A minibinder against an excisionase-family DNA binding domain

The starting design is an 81-residue minibinder that lays its second and third helices against an excisionase-family DNA binding domain from Sedimentisphaera salicampi. All structures and effects described here come from computation, and none was measured in an experiment.

Target sequence: MKLKNINQIANELDLPLSWIKEQVEAGKIPCLRIGRKYKFELEAVKASLAEMAAKRKEVKPKQAESAMLTSGQVRAKLNVGKTLFYEMLSDGRIGVRPLRAGRKLLFPAAELERWFEASIEAGGFIPADRWRQYKSRGGK

Starting design: SYEDIVRELERLEEREENEDYREFIRATIRLIRRVMRSGLSPEEKRRRIRHLLMILKEYGPDVPEIREVARELIRMAEREQ

Backbone model:
Amino acid sequence: MKLKNINQIANELDLPLSWIKEQVEAGKIPCLRIGRKYKFELEAVKASLAEMAAKRKEVKPKQAESAMLTSGQVRAKLNVGKTLFYEMLSDGRIGVRPLRAGRKLLFPAAELERWFEASIEAGGFIPADRWRQYKSRGGK
Amino acid sequence: SYEDIVRELERLEEREENEDYREFIRATIRLIRRVMRSGLSPEEKRRRIRHLLMILKEYGPDVPEIREVARELIRMAEREQ
């Protein structure tokens, strides 16, 4: 037996679950629809992904990964627990300002990476008011 | 009073269904209590609590009832000095 659910496929391929769902909805990843569930054969999925990579020279969208991070993804990136993370957010120690997206806070991924690297270099997390100054002075 | 602010935030937390925003509100409450217990001057306490409430208003849940309560809590914090 080699059929796997969508979570198992995402985990084994180390790909975002949301991106896989998008590809399934677009008909780009082979699957069996059984009721409301999708089942996958791993080697068929790998072959499809390899074919997609071979056909595209331009890296089209990694959109699910590249634009925005959830608060959970940010916590994982910073390796901090919920309590500390939300305290840091609440008092402005997270330099990147989140966007409100309905009922979610989303963080621009590229800016968060720059802020994190700058914070490592500075020896501490750069707070929001200093991060704005840092960016304004041309800290490209 | 600051205790009134905390009670209102506790009511907002209990009603909030989104885990992300519940944790946000819970953290704000913790920080306000930490400021209240501190040895800071009354002016510094007001400034820090106002700052926390401003961030809650800006990043917190975007629903009319919560926005209005957050505005009222900021006004209360400004008057407590």
């Amino acid at each position: 037996m080699k059929l796997k659910n969508i979570n198992q496929i995402a985990n084994e391929l180390d790909l975002p679950l949301s991106w896989i769902k998008e590809q399934v909805e677009a008909g780009k990843i082979p699957c069996l629809r059984i009721g409301r569930k999708y089942k996958f054969e791993l080697e068929a999925v790998k072959a499809s992904l390899a074919e997609m990579a071979a056909k595209r020279k331009e890296v089209k969208p990694k959109q699910a990964e590249s634009a925005m991070l959830t608060s959970g993804q940010v916590r994982a990136k910073l390796n901090v627990g919920k309590t500390l993370f939300y305290e840091m957010l609440s008092d402005g120690r997270i330099g990147v300002r989140p966007l409100r997206a309905g009922r979610k806070l989303l963080f621009p991924a590229a800016e968060l990476e720059r802020w994190f690297e700058a914070s490592i270099e500075a020896g501490g997390f750069i707070p929001a008011d200093r991060w704005r100054q840092y960016k304004s002075r041309g800290g490209k | 009073s600051y205790e009134d602010i905390v009670r209102e935030l506790e009511r907002l937390e209990e009603r909030e269904e989104n885990e992300d925003y519940r944790e946000f509100i819970r953290a704000t409450i913790r920080l306000i209590r930490r400021v209240m217990r501190s040895g800071l001057s009354p002016e510094e306490k007001r400034r820090r609590i106002r700052h926390l409430l401003m961030i809650l208003k800006e990043y917190g849940p975007d629903v009319p009832e919560i926005r209005e309560v957050a505005r009222e809590l900021i006004r209360m914090a400004e008057r407590e000095q």

Binder helix 2 runs along the target helix that carries Tyr86, Glu87, Leu89 and Ser90. At one end, binder Asp20 hydrogen-bonds to target Ser71 and Tyr86, and at the other, binder Arg30 and Arg34 form salt bridges with target Glu87. Helix 3 covers the target's Asp91 and the loop that follows it, out to Arg97 and Pro98. Each variant is compared with the reference, the best design so far, which at first is the starting design.

Variant 1. F24E puts a carboxylate in helix 2, where binder Phe24 rests against target Leu89 and Ser90. Computed binding goes down sharply, and the binder has no reliable placement on the target. The likely cause is that a charged group must shed water to sit beside a leucine, which offers it nothing in return.

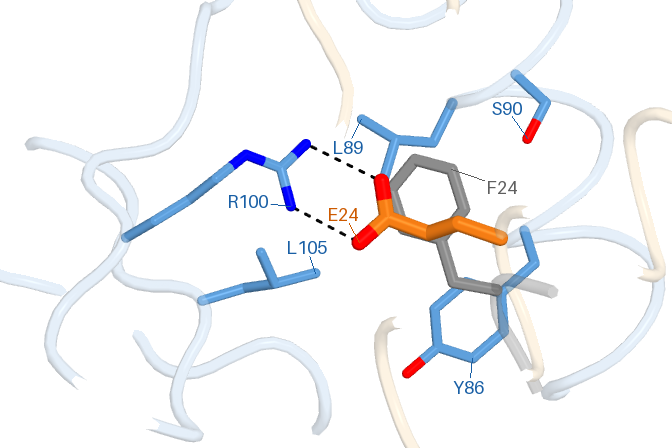
F24E is shown with target Tyr86, Leu89 and Ser90, with the old side chain in gray, the new one in orange and target residues in blue. The close-ups each come from a single predicted structure, whose polar contacts are dashed; the discussion ignores those that don't recur across predictions.

Variant 2. A27K replaces the binder's small Ala27, which lies against target Tyr86 and Glu87, with a long, positive side chain. The result is a large fall in computed binding, with no dependable bound structure. Lysine could in principle pair with Glu87, but the two helices probably approach too closely here to admit it.

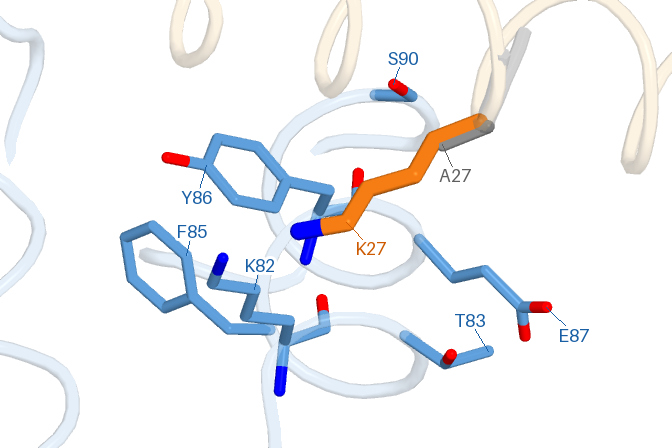
A27K is laid onto the earlier design's pose, near target Thr83, Tyr86 and Glu87.

Variant 3. A27L tries a branched hydrocarbon at the same helix 2 alanine, facing target Tyr86 and Glu87. Again computed binding drops steeply, and the pose is uncertain. Since an uncharged side chain also fails, bulk looks like the shared problem.

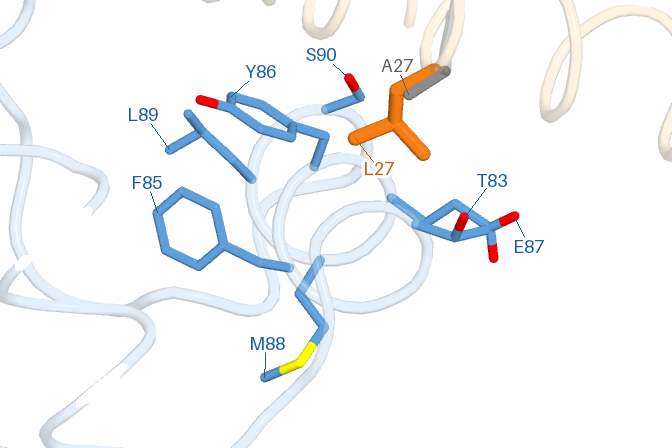
A27L is overlaid on the earlier pose, with target Tyr86, Glu87 and Ser90 around it.

Variant 4. D62Q neutralizes and lengthens binder Asp62, a loop residue after helix 3 with no consistent target contact. Computed binding goes down. Gln62 reaches target Arg100, and binder Tyr59 gains a hydrogen bond to target Arg132, so the contacts do not explain the loss. One possibility is that the negative charge helps at a distance near this arginine-rich surface.

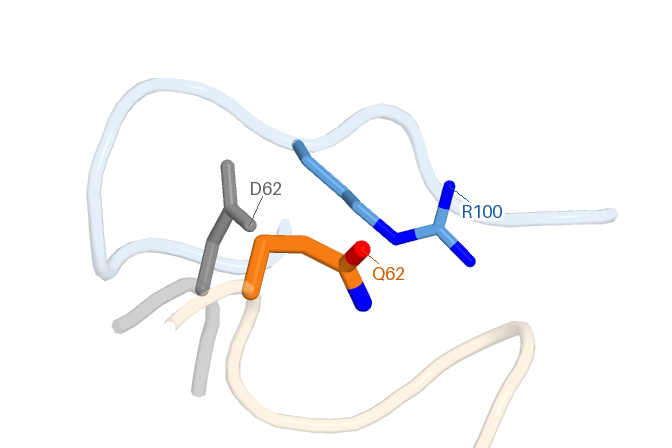
D62Q appears beside target Arg100.

Variant 5. E23T shortens Glu23 of binder helix 2, which leans on target Tyr86. This takes computed binding far below the reference. Thr23 touches target Lys82, Thr83 and Tyr86, but the binder shifts: its Asp20 gives up hydrogen bonds to target Ser71 and Tyr86 and pairs with Lys82, while its Asn18 leaves target Arg103. The new contacts apparently cannot make up for the original seating.

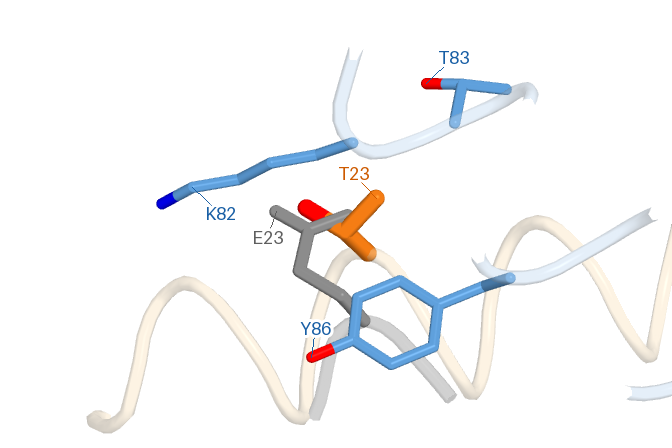
E23T is drawn with target Lys82, Thr83 and Tyr86.

Variant 6. I55V trims one carbon from binder Ile55, which sits in helix 3 against target Ser90 and Gly92. Computed binding declines. Val55 reaches only Ser90, and although a few contacts form elsewhere, hydrogen bonds from binder Thr28 to target Ser90 and from binder Asp20 to target Ser71 disappear. The full length of isoleucine probably helps fill this part of the interface.

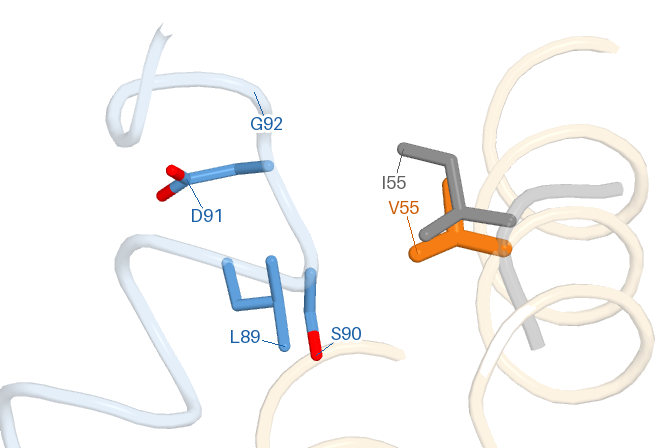
I55V is seen alongside target Leu89, Ser90, Asp91 and Gly92.

Variant 7. T28H places a ring in helix 2 where binder Thr28 hydrogen-bonds to target Ser90. The swap lowers computed binding. His28 keeps a hydrogen bond to Ser90 and also presses against it, but binder Asn18 loses target Arg103, and binder Arg67 ends up near the like-charged target Arg100. The larger side chain may nudge the binder into a less favorable position.

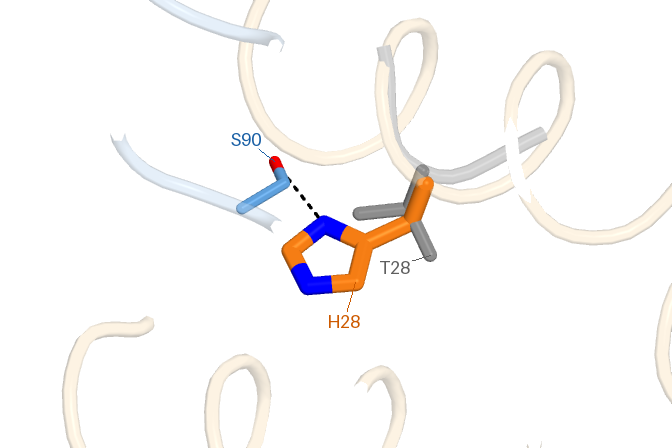
T28H is pictured next to target Ser90.

Variant 8. T28R exchanges the same threonine, the partner of target Ser90, for arginine. Here computed binding goes down a long way, and no trustworthy pose emerges. Taken with the histidine result, this suggests a site with room for a compact polar group and little more.

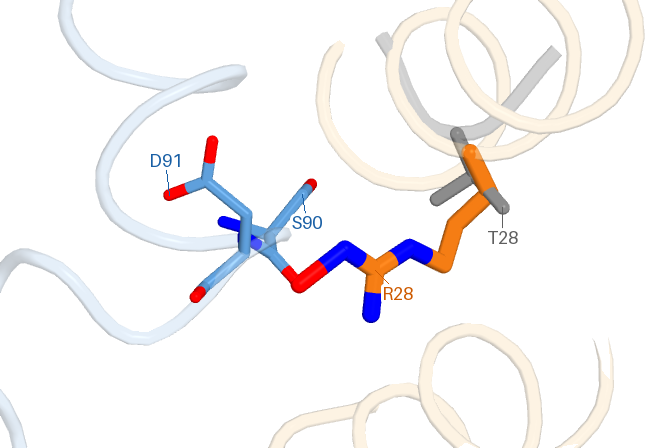
T28R is shown near target Ser90 and Asp91.

Variant 9. A27G removes the methyl group that binder Ala27 presents to target Tyr86 and Glu87. Computed binding falls heavily, leaving the binder's position unresolved. Crowding cannot be the cause this time, and glycine probably costs both a snug contact and helix stability. Alanine seems to be the size this spot takes, since both larger and smaller residues do much worse.

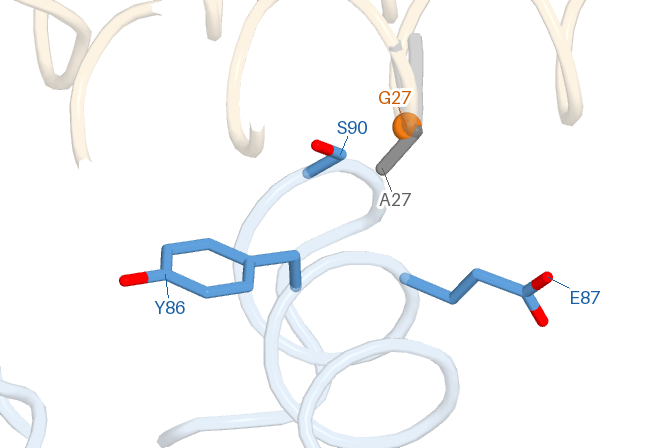
A27G is placed on the earlier design's pose, facing target Tyr86, Glu87 and Ser90.

Variant 10. P61S changes binder Pro61, which sits at the end of helix 3 and only grazes target Arg100. Computed binding goes up, and this variant becomes the reference. Ser61 hydrogen-bonds to target Arg97. Beside it, binder Asp62 gains a salt bridge to that arginine and a hydrogen bond to the backbone of target Arg100, while binder Tyr59 bonds to the backbone of target Ile94. Replacing the rigid proline plausibly lets the helix end and its loop settle against the target, as well as supplying a hydroxyl. The variants that follow all carry P61S.

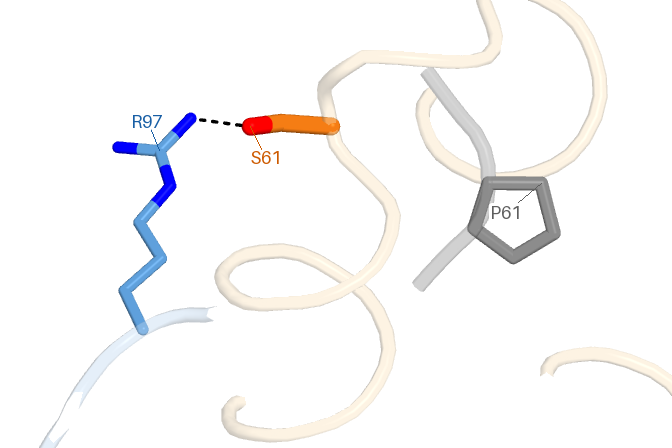
P61S is shown with target Arg97, the old binder laid onto the new pose.

Variant 11. I55T puts a smaller, polar residue in place of binder Ile55, which contacts target Ser90 and Gly92. Against the new reference, computed binding is down by a wide margin. Thr55 keeps only Ser90, and binder Tyr59 loses its contact with target Ala128. Like valine, threonine seems too short, and its hydroxyl may add a cost if partly buried, though the two swaps are judged against different references.

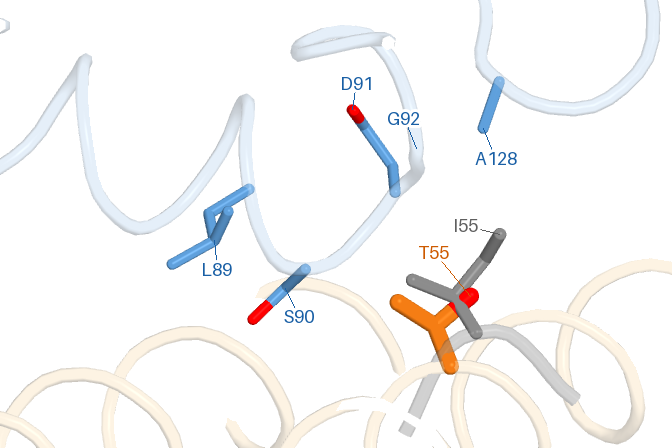
I55T appears among target Leu89, Ser90, Gly92 and Ala128.

Variant 12. D20Y introduces an aromatic ring near the start of helix 2. In the reference, binder Asp20 lies against target Tyr86 and Leu105 and hydrogen-bonds to Ser71, Tyr86 and the Leu105 backbone. A steep drop in computed binding follows, with no convincing complex. A short carboxylate can accept several hydrogen bonds in a tight space, and tyrosine probably can neither fit there nor replace them.

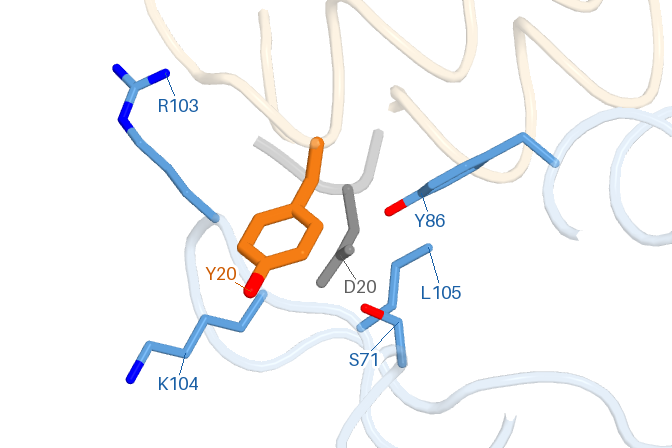
D20Y is drawn with target Ser71, Tyr86 and Leu105.

Variant 13. N18Y alters the loop before helix 2, where binder Asn18 now hydrogen-bonds to the backbone of target Gly102 and Lys104 and touches Arg103 and Lys104. Computed binding ends up much lower. Tyr18 retains only the Arg103 contact, and losses elsewhere include the salt bridge from binder Glu23 to target Lys82. Asparagine's small amide, able both to donate and to accept hydrogen bonds, likely suits this exposed backbone better than a bulky ring does.

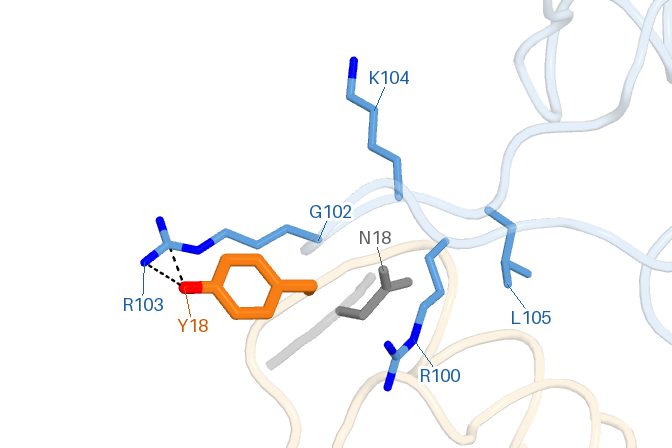
N18Y is seen beside target Gly102, Arg103 and Lys104.

Variant 14. L31I moves the branch point of binder Leu31, a helix 2 residue spanning target Glu87 and Asp91. Computed binding goes down. Ile31 touches only Glu87, and farther off, the salt bridge between binder Asp62 and target Arg97 is lost. The two side chains are the same size, so shape is the probable reason, with leucine carrying its bulk farther from the helix.

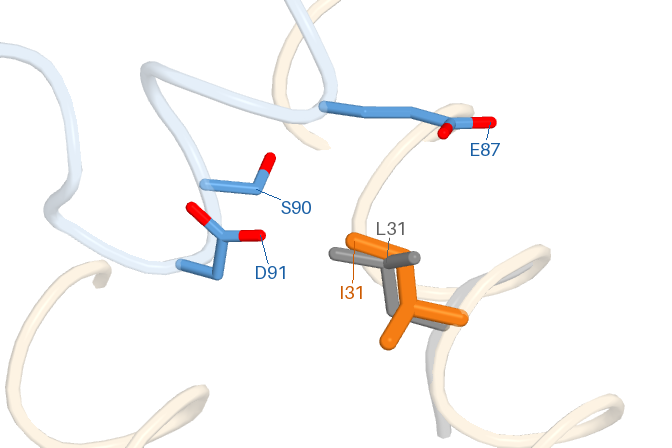
L31I is pictured with target Glu87, Ser90 and Asp91.

Variant 15. E58G strips the side chain from binder Glu58 in helix 3, which forms a salt bridge with target Arg132 and bonds through its own backbone to target Arg97. The loss in computed binding is large. Gly58 keeps the backbone bond, but the salt bridge goes, as does the bond from binder Asp62 to the backbone of target Arg100. Lost charge pairing and a looser helix may both contribute.

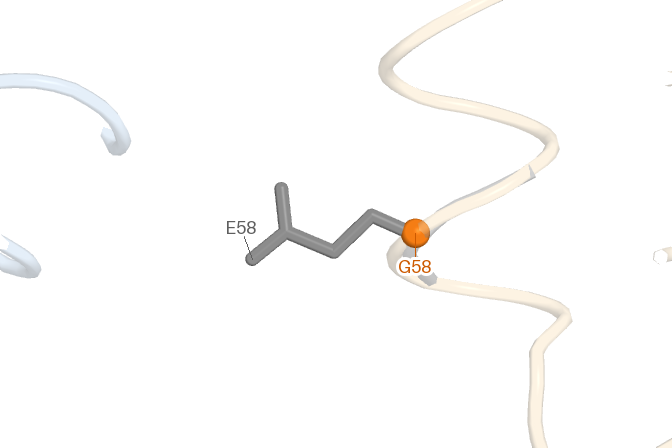
E58G is shown with the old binder laid onto the new pose and no target residue near enough to draw.

Variant 16. F24M substitutes a flexible, nonpolar chain for binder Phe24, which contacts target Leu89 and Ser90 and makes a backbone hydrogen bond to that serine. Computed binding rises, making this the reference. Met24 keeps the Leu89 contact and the backbone bond. Salt bridges form from binder Glu19 to target Lys104 and from binder Glu58 to target Arg97, while binder Tyr21 lets go of target Arg100 and Leu105. Unlike glutamate, methionine preserves the greasy contact, and its flexibility may let the surrounding polar groups seat better.

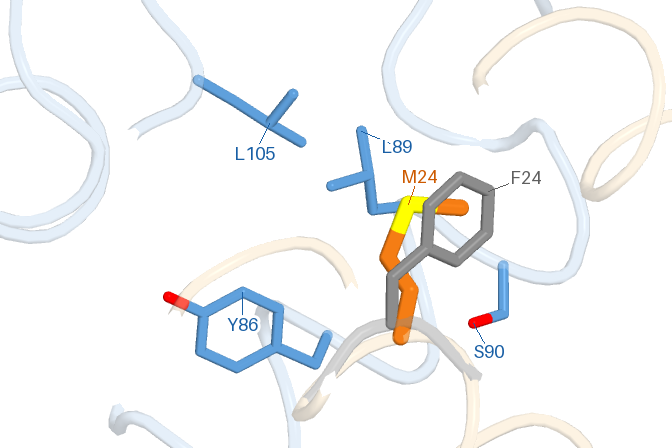
F24M appears with target Tyr86, Leu89, Ser90 and Leu105.

The best design overall is P61S+F24M. Its computed binding is far above that of the starting design, and its interface is predicted with confidence.

Final design: SYEDIVRELERLEEREENEDYREMIRATIRLIRRVMRSGLSPEEKRRRIRHLLMILKEYGSDVPEIREVARELIRMAEREQ

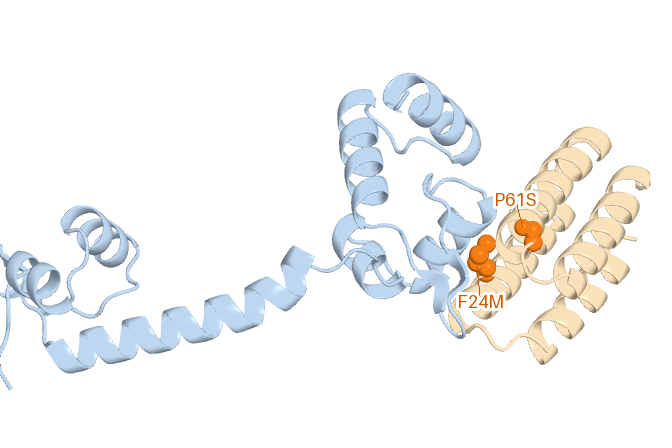
The final complex is shown whole, with the target in pale blue, the binder in pale orange and the side chains changed by P61S+F24M as orange spheres.

The predictions favor a close fit between binder helix 2 and the target helix from Tyr86 to Ser90. On the binder, that means a nonpolar residue at 24, with methionine ahead of phenylalanine, plus alanine at 27, a compact threonine at 28 and leucine at 31, backed by isoleucine at 55 in helix 3. Short polar side chains, Asn18 and Asp20, hold one end through hydrogen bonds that include the target's backbone, and glutamate is preferred to threonine at 23. Binder Arg30, Arg34 and Tyr59 contact the target in both the starting and final designs, though no swap tests them.

Facing the target's Arg97, Arg100 and Arg132, the predictions favor acidic residues at binder positions 58 and 62, and serine over proline at 61. Ser61 has no steady target contact in the final model, so its benefit may lie in freeing the backbone. The changes to avoid, as computed, are added bulk at 18, 20, 27 or 28, a negative charge at 24, a shorter side chain at 55, and glycine at the helical positions 27 and 58.